Mutating a nanobody against a Pseudomonas tail tube protein

The target is a tail tube protein from Pseudomonas, or possibly one domain of it. The site is mostly beta strand with an adjoining loop, and it mixes small polar side chains with aromatic ones.

Target sequence: MQTTTKEEAFSRAMRVTLGVKANGGSVAVQIKMGDAWVTTDTFWNDGAYQLNIPLATVRFVPAGGAAFEVFA

Starting nanobody (VHH): QVQLQESGGGSVQAGGSLKLSCAASGRTDSIYFIGWFRQAPGQDREFVATITLSGNTKYADSVKGRFTISRDNAKNTGYLQMNSLKPEDTAVYYCAAADGGAGPDEGEYDYWGQGTQVTVSS

Predicted complex (target, then binder):
């Protein structure tokens, strides 16, 4: 599982699974909109979540001891 | 550019229920986070609950199991269902919204309602 920010430029809209181990922290999903990163979702609980990722540059930002993994 | 209006506050006996609503108007297409905070007299404002656009939630420990946050994205409205109310839940309840990252920290919310009073008598 990853504990540092992962950025990815998606070349098409797609569905992924985000695995979260929160550890009292969180994992934010951010989308690049123009020159800014906008947090569009945050996961505070352990689980596996199915996400619809847009055609965009996206990053996954863990905080507070959280870890994650992205499965395509 | 976003206005929030709370409703549903009032007086109730201990053990009762109330449902608060928070209607958003203006530029609502980028509201990703809706939160509820409360402030009792002489106390700091405290986090109650937050919900993301996709429905992920976080609750304060003091309300977990009794309060449920929800939202209706088609109506741009958030809700706080408050069950098993106690006198210590008496406070002014504020709706808050963010067009970016937000959570339990009130400083992360961009827009605020004016508050609605909830009074719980023993």
């Amino acid at each position: 599982m990853q504990t540092t920010t992962k950025e990815e430029a998606f070349s098409r809209a797609m569905r992924v699974t985000l695995g979260v181990k929160a550890n009292g922290g969180s994992v934010a999903v951010q989308i690049k909109m123009g020159d800014a990163w906008v947090t569009t979702d945050t996961f505070w609980n352990d689980g596996a979540y199915q996400l619809n990722i847009p055609l965009a540059t996206v990053r996954f930002v863990p905080a507070g001891g959280a870890a994650f993994e992205v499965f395509a | 550019q976003v206005q929030l209006q709370e409703s549903g506050g009032g007086s109730v006996q201990a053990g009762g229920s109330l449902k608060l609503s928070c209607a958003a108007s203006g530029r609502t297409d980028s509201i990703y986070f809706i939160g509820w905070f409360r402030q009792a007299p002489g106390q700091d404002r405290e986090f109650v609950a937050t919900i993301t656009l996709s429905g992920n939630t976080k609750y304060a420990d003091s309300v977990k199991g009794r309060f449920t946050i929800s939202r209706d994205n088609a109506k741009n409205t958030g809700y706080l269902q408050m069950n098993s109310l106690k006198p210590e839940d008496t406070a002014v309840y504020y709706c808050a919204a963010a067009d970016g990252g937000a959570g339990p920290d009130e400083g992360e919310y961009d827009y605020w309602g004016q508050g609605t009073q909830v009074t719980v008598s023993s």

All structures and effects on binding described here are inferred by computation, not observed. Numbering runs sequentially along each chain and follows no antibody scheme.

At the start, CDR2 supplies most of the interface. Binder Thr52, Ser54 and Asn56 hydrogen bond to target Asp41, while binder Thr50, Thr52, Asn56 and Lys58 gather around target Trp44. CDR1 adds the rings of Tyr32 and Phe33, and CDR3 only skims the surface. Each mutant is made from, and compared with, the best design so far, called the template.

The first mutant is N56Q+T57F, in CDR2. Asn56 hydrogen bonds to target Asp41 and the Thr42 backbone and lies against Phe43 and Trp44; the binder's Thr57 bonds through its backbone to target Asn45. The mutant is predicted to bind better and becomes the template. Gln56 gives up the hydrogen bonds and rests on target Thr42, Phe43 and Tyr49, while Phe57 keeps the backbone bond. Glutamine's longer reach may help, but the two mutations cannot be separated here.

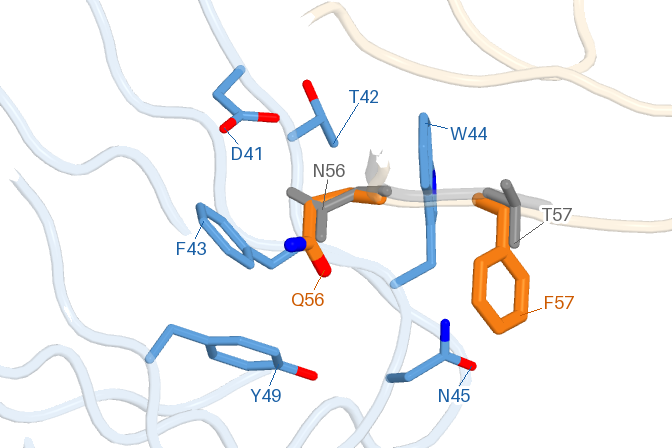
N56Q+T57F beside target Asp41 through Asn45 and Tyr49, with old side chains gray, new ones orange and target residues blue. These views use one predicted model apiece and draw its polar contacts as dashes; the text follows the consensus of the predictions, so the two can differ.

A102L enlarges a CDR3 alanine that grazes target Thr42 and Trp44. Predicted binding is weaker, so alanine stays. The leucine does settle against target Thr39 and Thr42, and the contacts alone do not explain the loss.

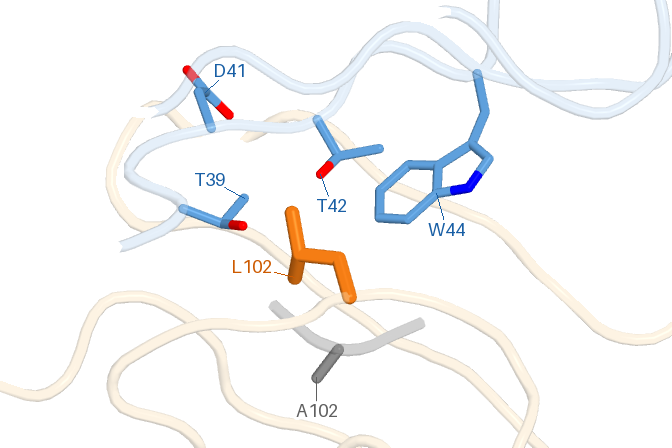
A102L with target Thr39, Asp41, Thr42 and Trp44.

In F33E+G103F, the CDR1 ring covering target Thr39, Asp41, Thr42 and Trp44 changes along with a CDR3 glycine that brushes Trp44. This mutant is predicted to bind far worse. It cannot be placed reliably on the target. Putting a carboxylate near target Asp41 could cause repulsion, though the new bulk at 103 may also interfere.

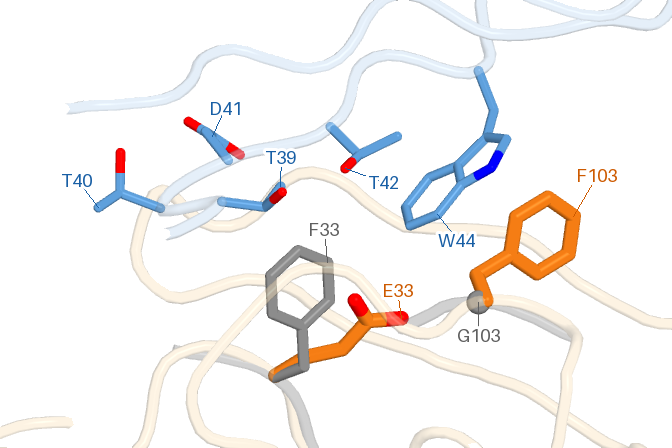
F33E+G103F laid onto the template's pose, near target Thr39 through Thr42 and Trp44.

D99M+G101Y alters two CDR3 residues that lightly touch target Val38 and Thr39, respectively. Predicted binding is much weaker. Met99 finds no lasting partner, while Tyr101 leans on target Thr39 and Thr42. The loop may need glycine's small size or flexibility, but either mutation could be responsible.

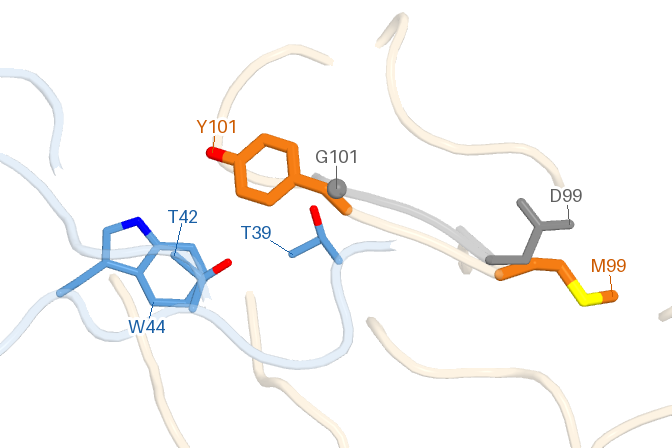
D99M+G101Y with target Thr39, Thr42 and Trp44.

F33Y+G101L adds a hydroxyl to the ring over target Thr39, Asp41, Thr42 and Trp44, and replaces the glycine beside Thr39. The pair is predicted to bind far worse and is dropped. Tyr33 hydrogen bonds to target Thr42 and packs against Trp44, but no longer against Thr39 or Asp41. Leu101 hardly reaches target Thr39 and Thr42, and its bulk might keep the ring from seating fully.

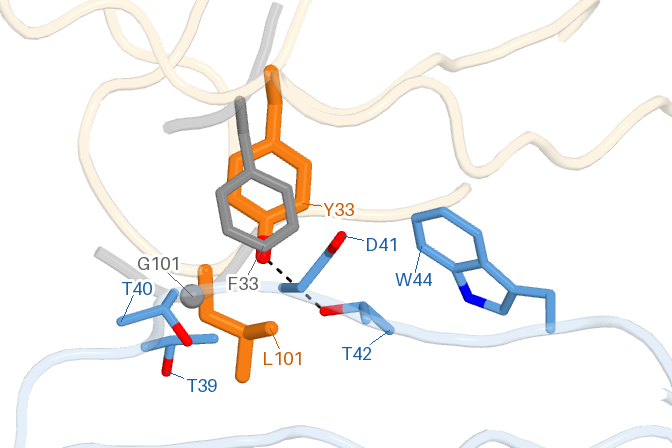
F33Y+G101L beside target Thr39 through Thr42 and Trp44.

Y32N+F57M replaces two aromatics: Tyr32, which in the template lies on target Val38 and Thr40, and Phe57, whose backbone bonds to target Asn45. The result is much weaker predicted binding. Both new residues make only glancing contacts, the backbone bond is gone, and binder Gln56 leaves target Tyr49. Loosening in both CDR1 and CDR2 probably accounts for it.

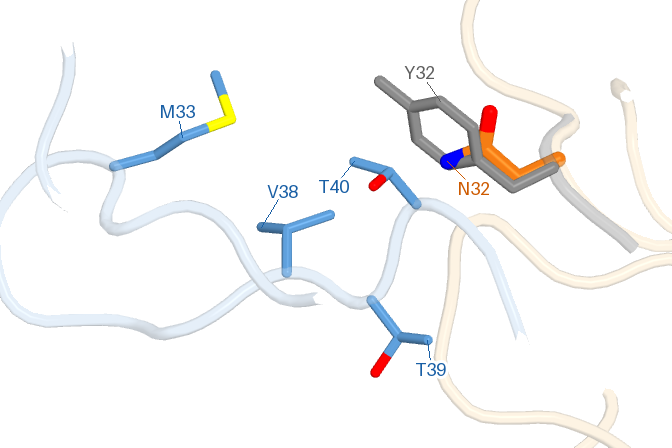
Y32N with target Met33, Val38, Thr39 and Thr40.

F33H+G100S changes the ring spanning target Thr39, Asp41, Thr42 and Trp44, plus a CDR3 glycine just touching Val38 and Thr39. It is predicted to bind worse. His33 has the same neighbours as phenylalanine but only brushes them, and Ser100 gains nothing. The smaller, more polar ring plausibly fills this space less well.

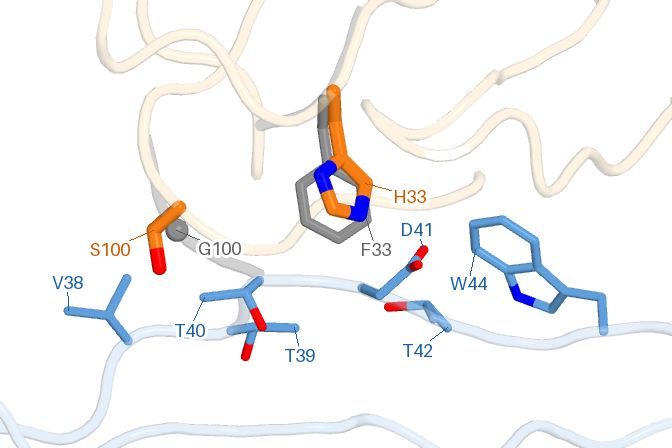
F33H+G100S near target Val38 through Thr42 and Trp44.

F33Y+D99E pairs a change to that same phenylalanine with a longer acid at 99, where aspartate grazes target Val38. Predicted binding is stronger, and both mutations enter the template. Tyr33 packs against target Asp41, Thr42 and Trp44, and hydrogen bonds to the backbones of Asp41 and Thr42 and to the Thr42 side chain. Glu99 merely skims target Thr39. Tyrosine looks the likelier contributor, although F33Y+G101L suggests that its value depends on what CDR3 carries.

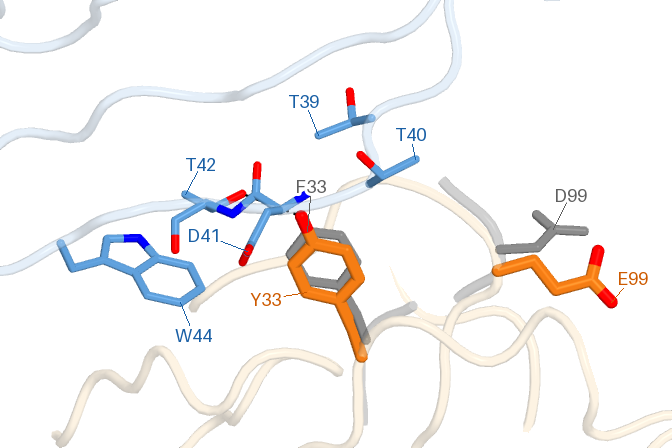
F33Y+D99E with target Thr39 through Thr42 and Trp44.

S54K puts lysine in place of a CDR2 serine that hydrogen bonds to target Asp41. The mutant is predicted to bind far worse, and no trustworthy pose emerges. Lysine complements the aspartate's charge, but it is probably too long to stand in for a hydroxyl at such close range.

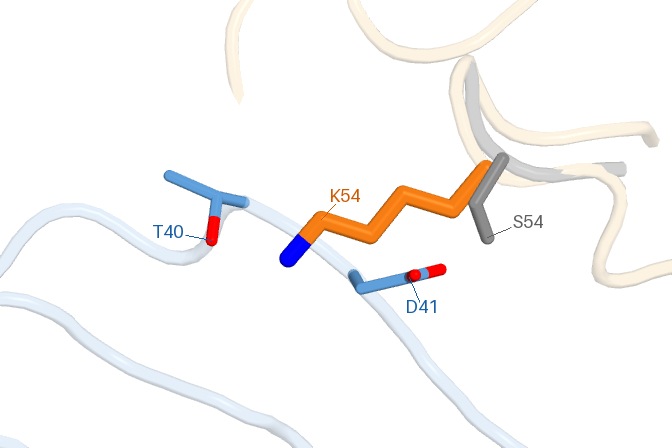
S54K superposed on the template's pose, beside target Thr40 and Asp41.

Y33F+F57T restores two starting residues. Tyr33 is hydrogen bonded to target Asp41 and Thr42, and the Phe57 backbone to target Asn45. Predicted binding weakens, so the template stands. Phe33 still packs but makes no hydrogen bonds, Thr57 keeps the backbone bond, and binder Gln56 picks up target Trp44. This fits a useful role for the tyrosine hydroxyl, without excluding an effect at 57.

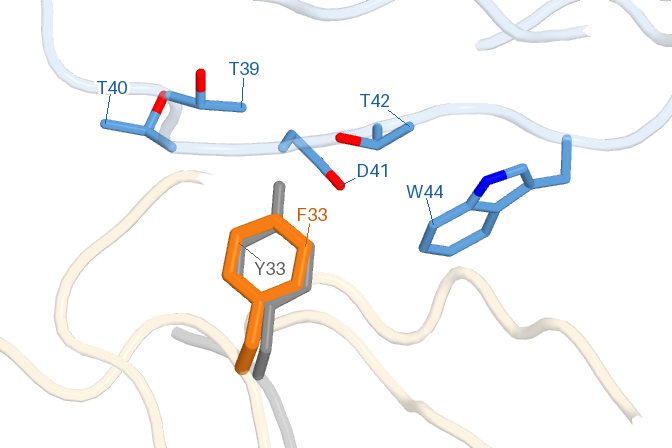
Y33F with target Thr39 through Thr42 and Trp44.

G101Y, now on its own, replaces the CDR3 glycine that just reaches target Thr39. Predicted binding is far weaker. Tyr101 lies against target Thr39 and Thr42, but binder Tyr33 loses its packing on target Asp41 and its bonds to the target backbone. The two rings appear to compete for one patch, which would also fit the earlier mutants with bulk at 101.

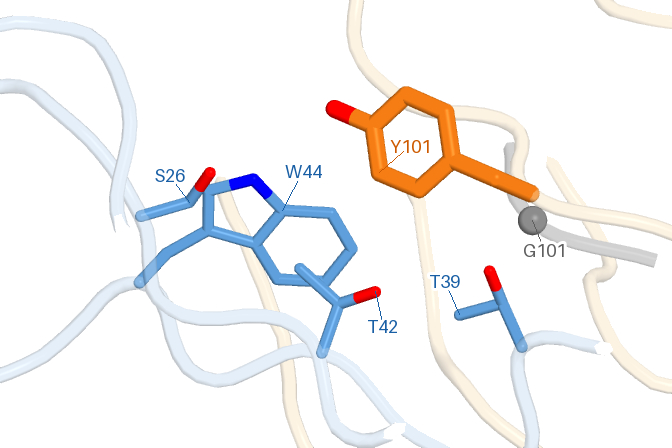
G101Y near target Ser26, Thr39, Thr42 and Trp44.

G100D gives a side chain to the neighbouring glycine, also in light contact with target Thr39. This one is predicted to bind better and is the new template. Asp100 rests on target Val38 and hydrogen bonds to the Thr39 backbone. A short carboxylate is well suited to accepting a bond from an exposed strand amide, and it likely anchors CDR3.

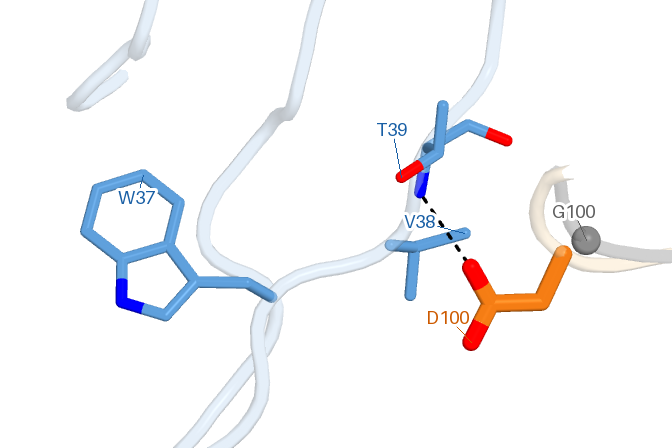
G100D beside target Trp37, Val38 and Thr39.

D100T exchanges that aspartate, with its hold on target Val38 and Thr39, for threonine. Much weaker binding is predicted, and aspartate stays. Thr100 still bonds to the Thr39 backbone but loses the Val38 packing. A hydrogen bond alone seems insufficient; aspartate's shape or charge probably matters too.

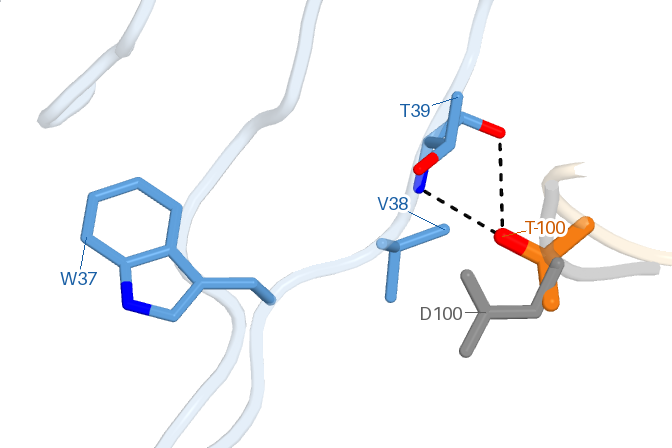
D100T beside target Trp37, Val38 and Thr39.

T52I+F57L returns to CDR2, where Thr52 hydrogen bonds to target Asp41 and lies against Trp44, and the Phe57 backbone bonds to target Asn45. The mutant is predicted to bind far worse. Its placement is too uncertain to read contacts from. Isoleucine keeps threonine's branching but lacks the hydroxyl, a likely cause, though Leu57 may contribute.

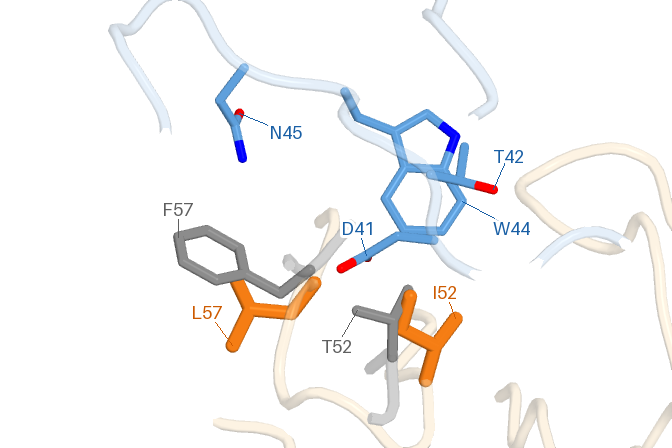
T52I+F57L laid onto the template's pose, with target Asp41, Thr42, Trp44 and Asn45.

Q56I+D100I acts on both ends of the site, with Gln56 lying on target Thr42, Phe43 and Tyr49, and Asp100 on target Val38 and Thr39. Predicted binding is far weaker, with no dependable model of the complex. An isoleucine side chain cannot replace aspartate's hydrogen bond and may lack glutamine's reach, so both ends could suffer.

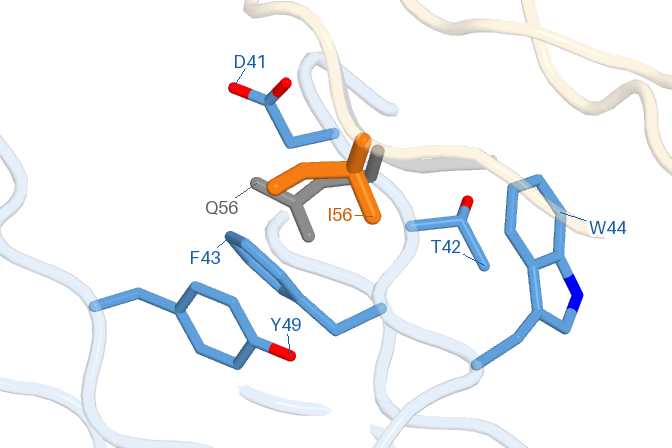
Q56I with target Asp41 through Trp44 and Tyr49.

Y33I+G103L substitutes aliphatic side chains for the tyrosine bonded to target Asp41 and Thr42 and the glycine near Trp44. It is predicted to bind much worse. The nanobody shifts: Ile33 has no stable contact, and Leu103 grazes target Ala28. Binder Tyr32 and Gln56 gain target Asp41 and Trp44, respectively, but Asp100 lets go of target Val38 and Thr39. Either the missing ring or the added bulk could drive the movement.

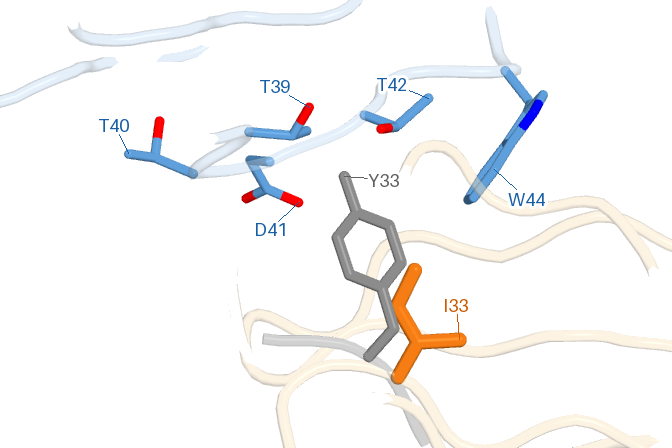
Y33I near target Thr39 through Thr42 and Trp44.

T52A trims the threonine that bonds to target Asp41 and rests on Trp44. Predicted binding is far weaker, and the mutant cannot be positioned with confidence. This single mutation isolates position 52. Since isoleucine lacks the hydroxyl too, the lost bond to Asp41 is the simplest explanation for both mutants.

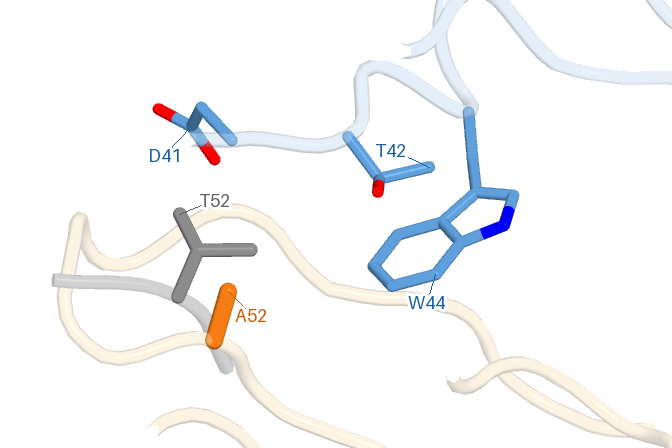
T52A superposed on the template's pose, with target Asp41, Thr42 and Trp44.

The best design overall carries F33Y+N56Q+T57F+D99E+G100D. It is predicted to bind far better than the starting nanobody, and its interface is modelled with confidence.

Final sequence: QVQLQESGGGSVQAGGSLKLSCAASGRTDSIYYIGWFRQAPGQDREFVATITLSGQFKYADSVKGRFTISRDNAKNTGYLQMNSLKPEDTAVYYCAAAEDGAGPDEGEYDYWGQGTQVTVSS

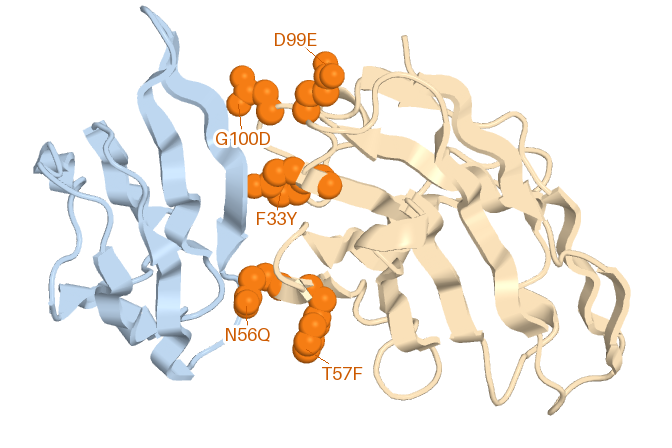
The whole final complex, with the target pale blue, the binder pale orange and side chains that differ from the start as orange spheres.

The predictions favor a binder that hydrogen bonds along the target strand from Thr39 to Thr42 while packing around Trp44. At the centre, they favor small hydroxyl side chains at binder 52 and 54 for target Asp41, and tyrosine at binder 33, which combines ring packing with bonds to the strand. Binder Thr50 and Lys58 also flank target Trp44, though neither was varied.

At one end, the preferred design has aspartate at binder 100 against target Val38 and Thr39, with binder Tyr32 on target Thr40. At the other, binder Gln56 reaches target Phe43 and Tyr49, and the backbone of binder 57 holds target Asn45. The separate worth of the Phe57 and Glu99 side chains is unresolved. Binder 101 is best left as glycine, which seems to leave room for Tyr33 and in the final model bonds backbone to backbone with target Thr39.

The changes to avoid, on these predictions, are removing the hydroxyls at 52 or 54, giving up the large rings at 32 and 33, swapping Asp100 for a branched residue, and adding bulk at 101 through 103, even where that bulk makes new contacts.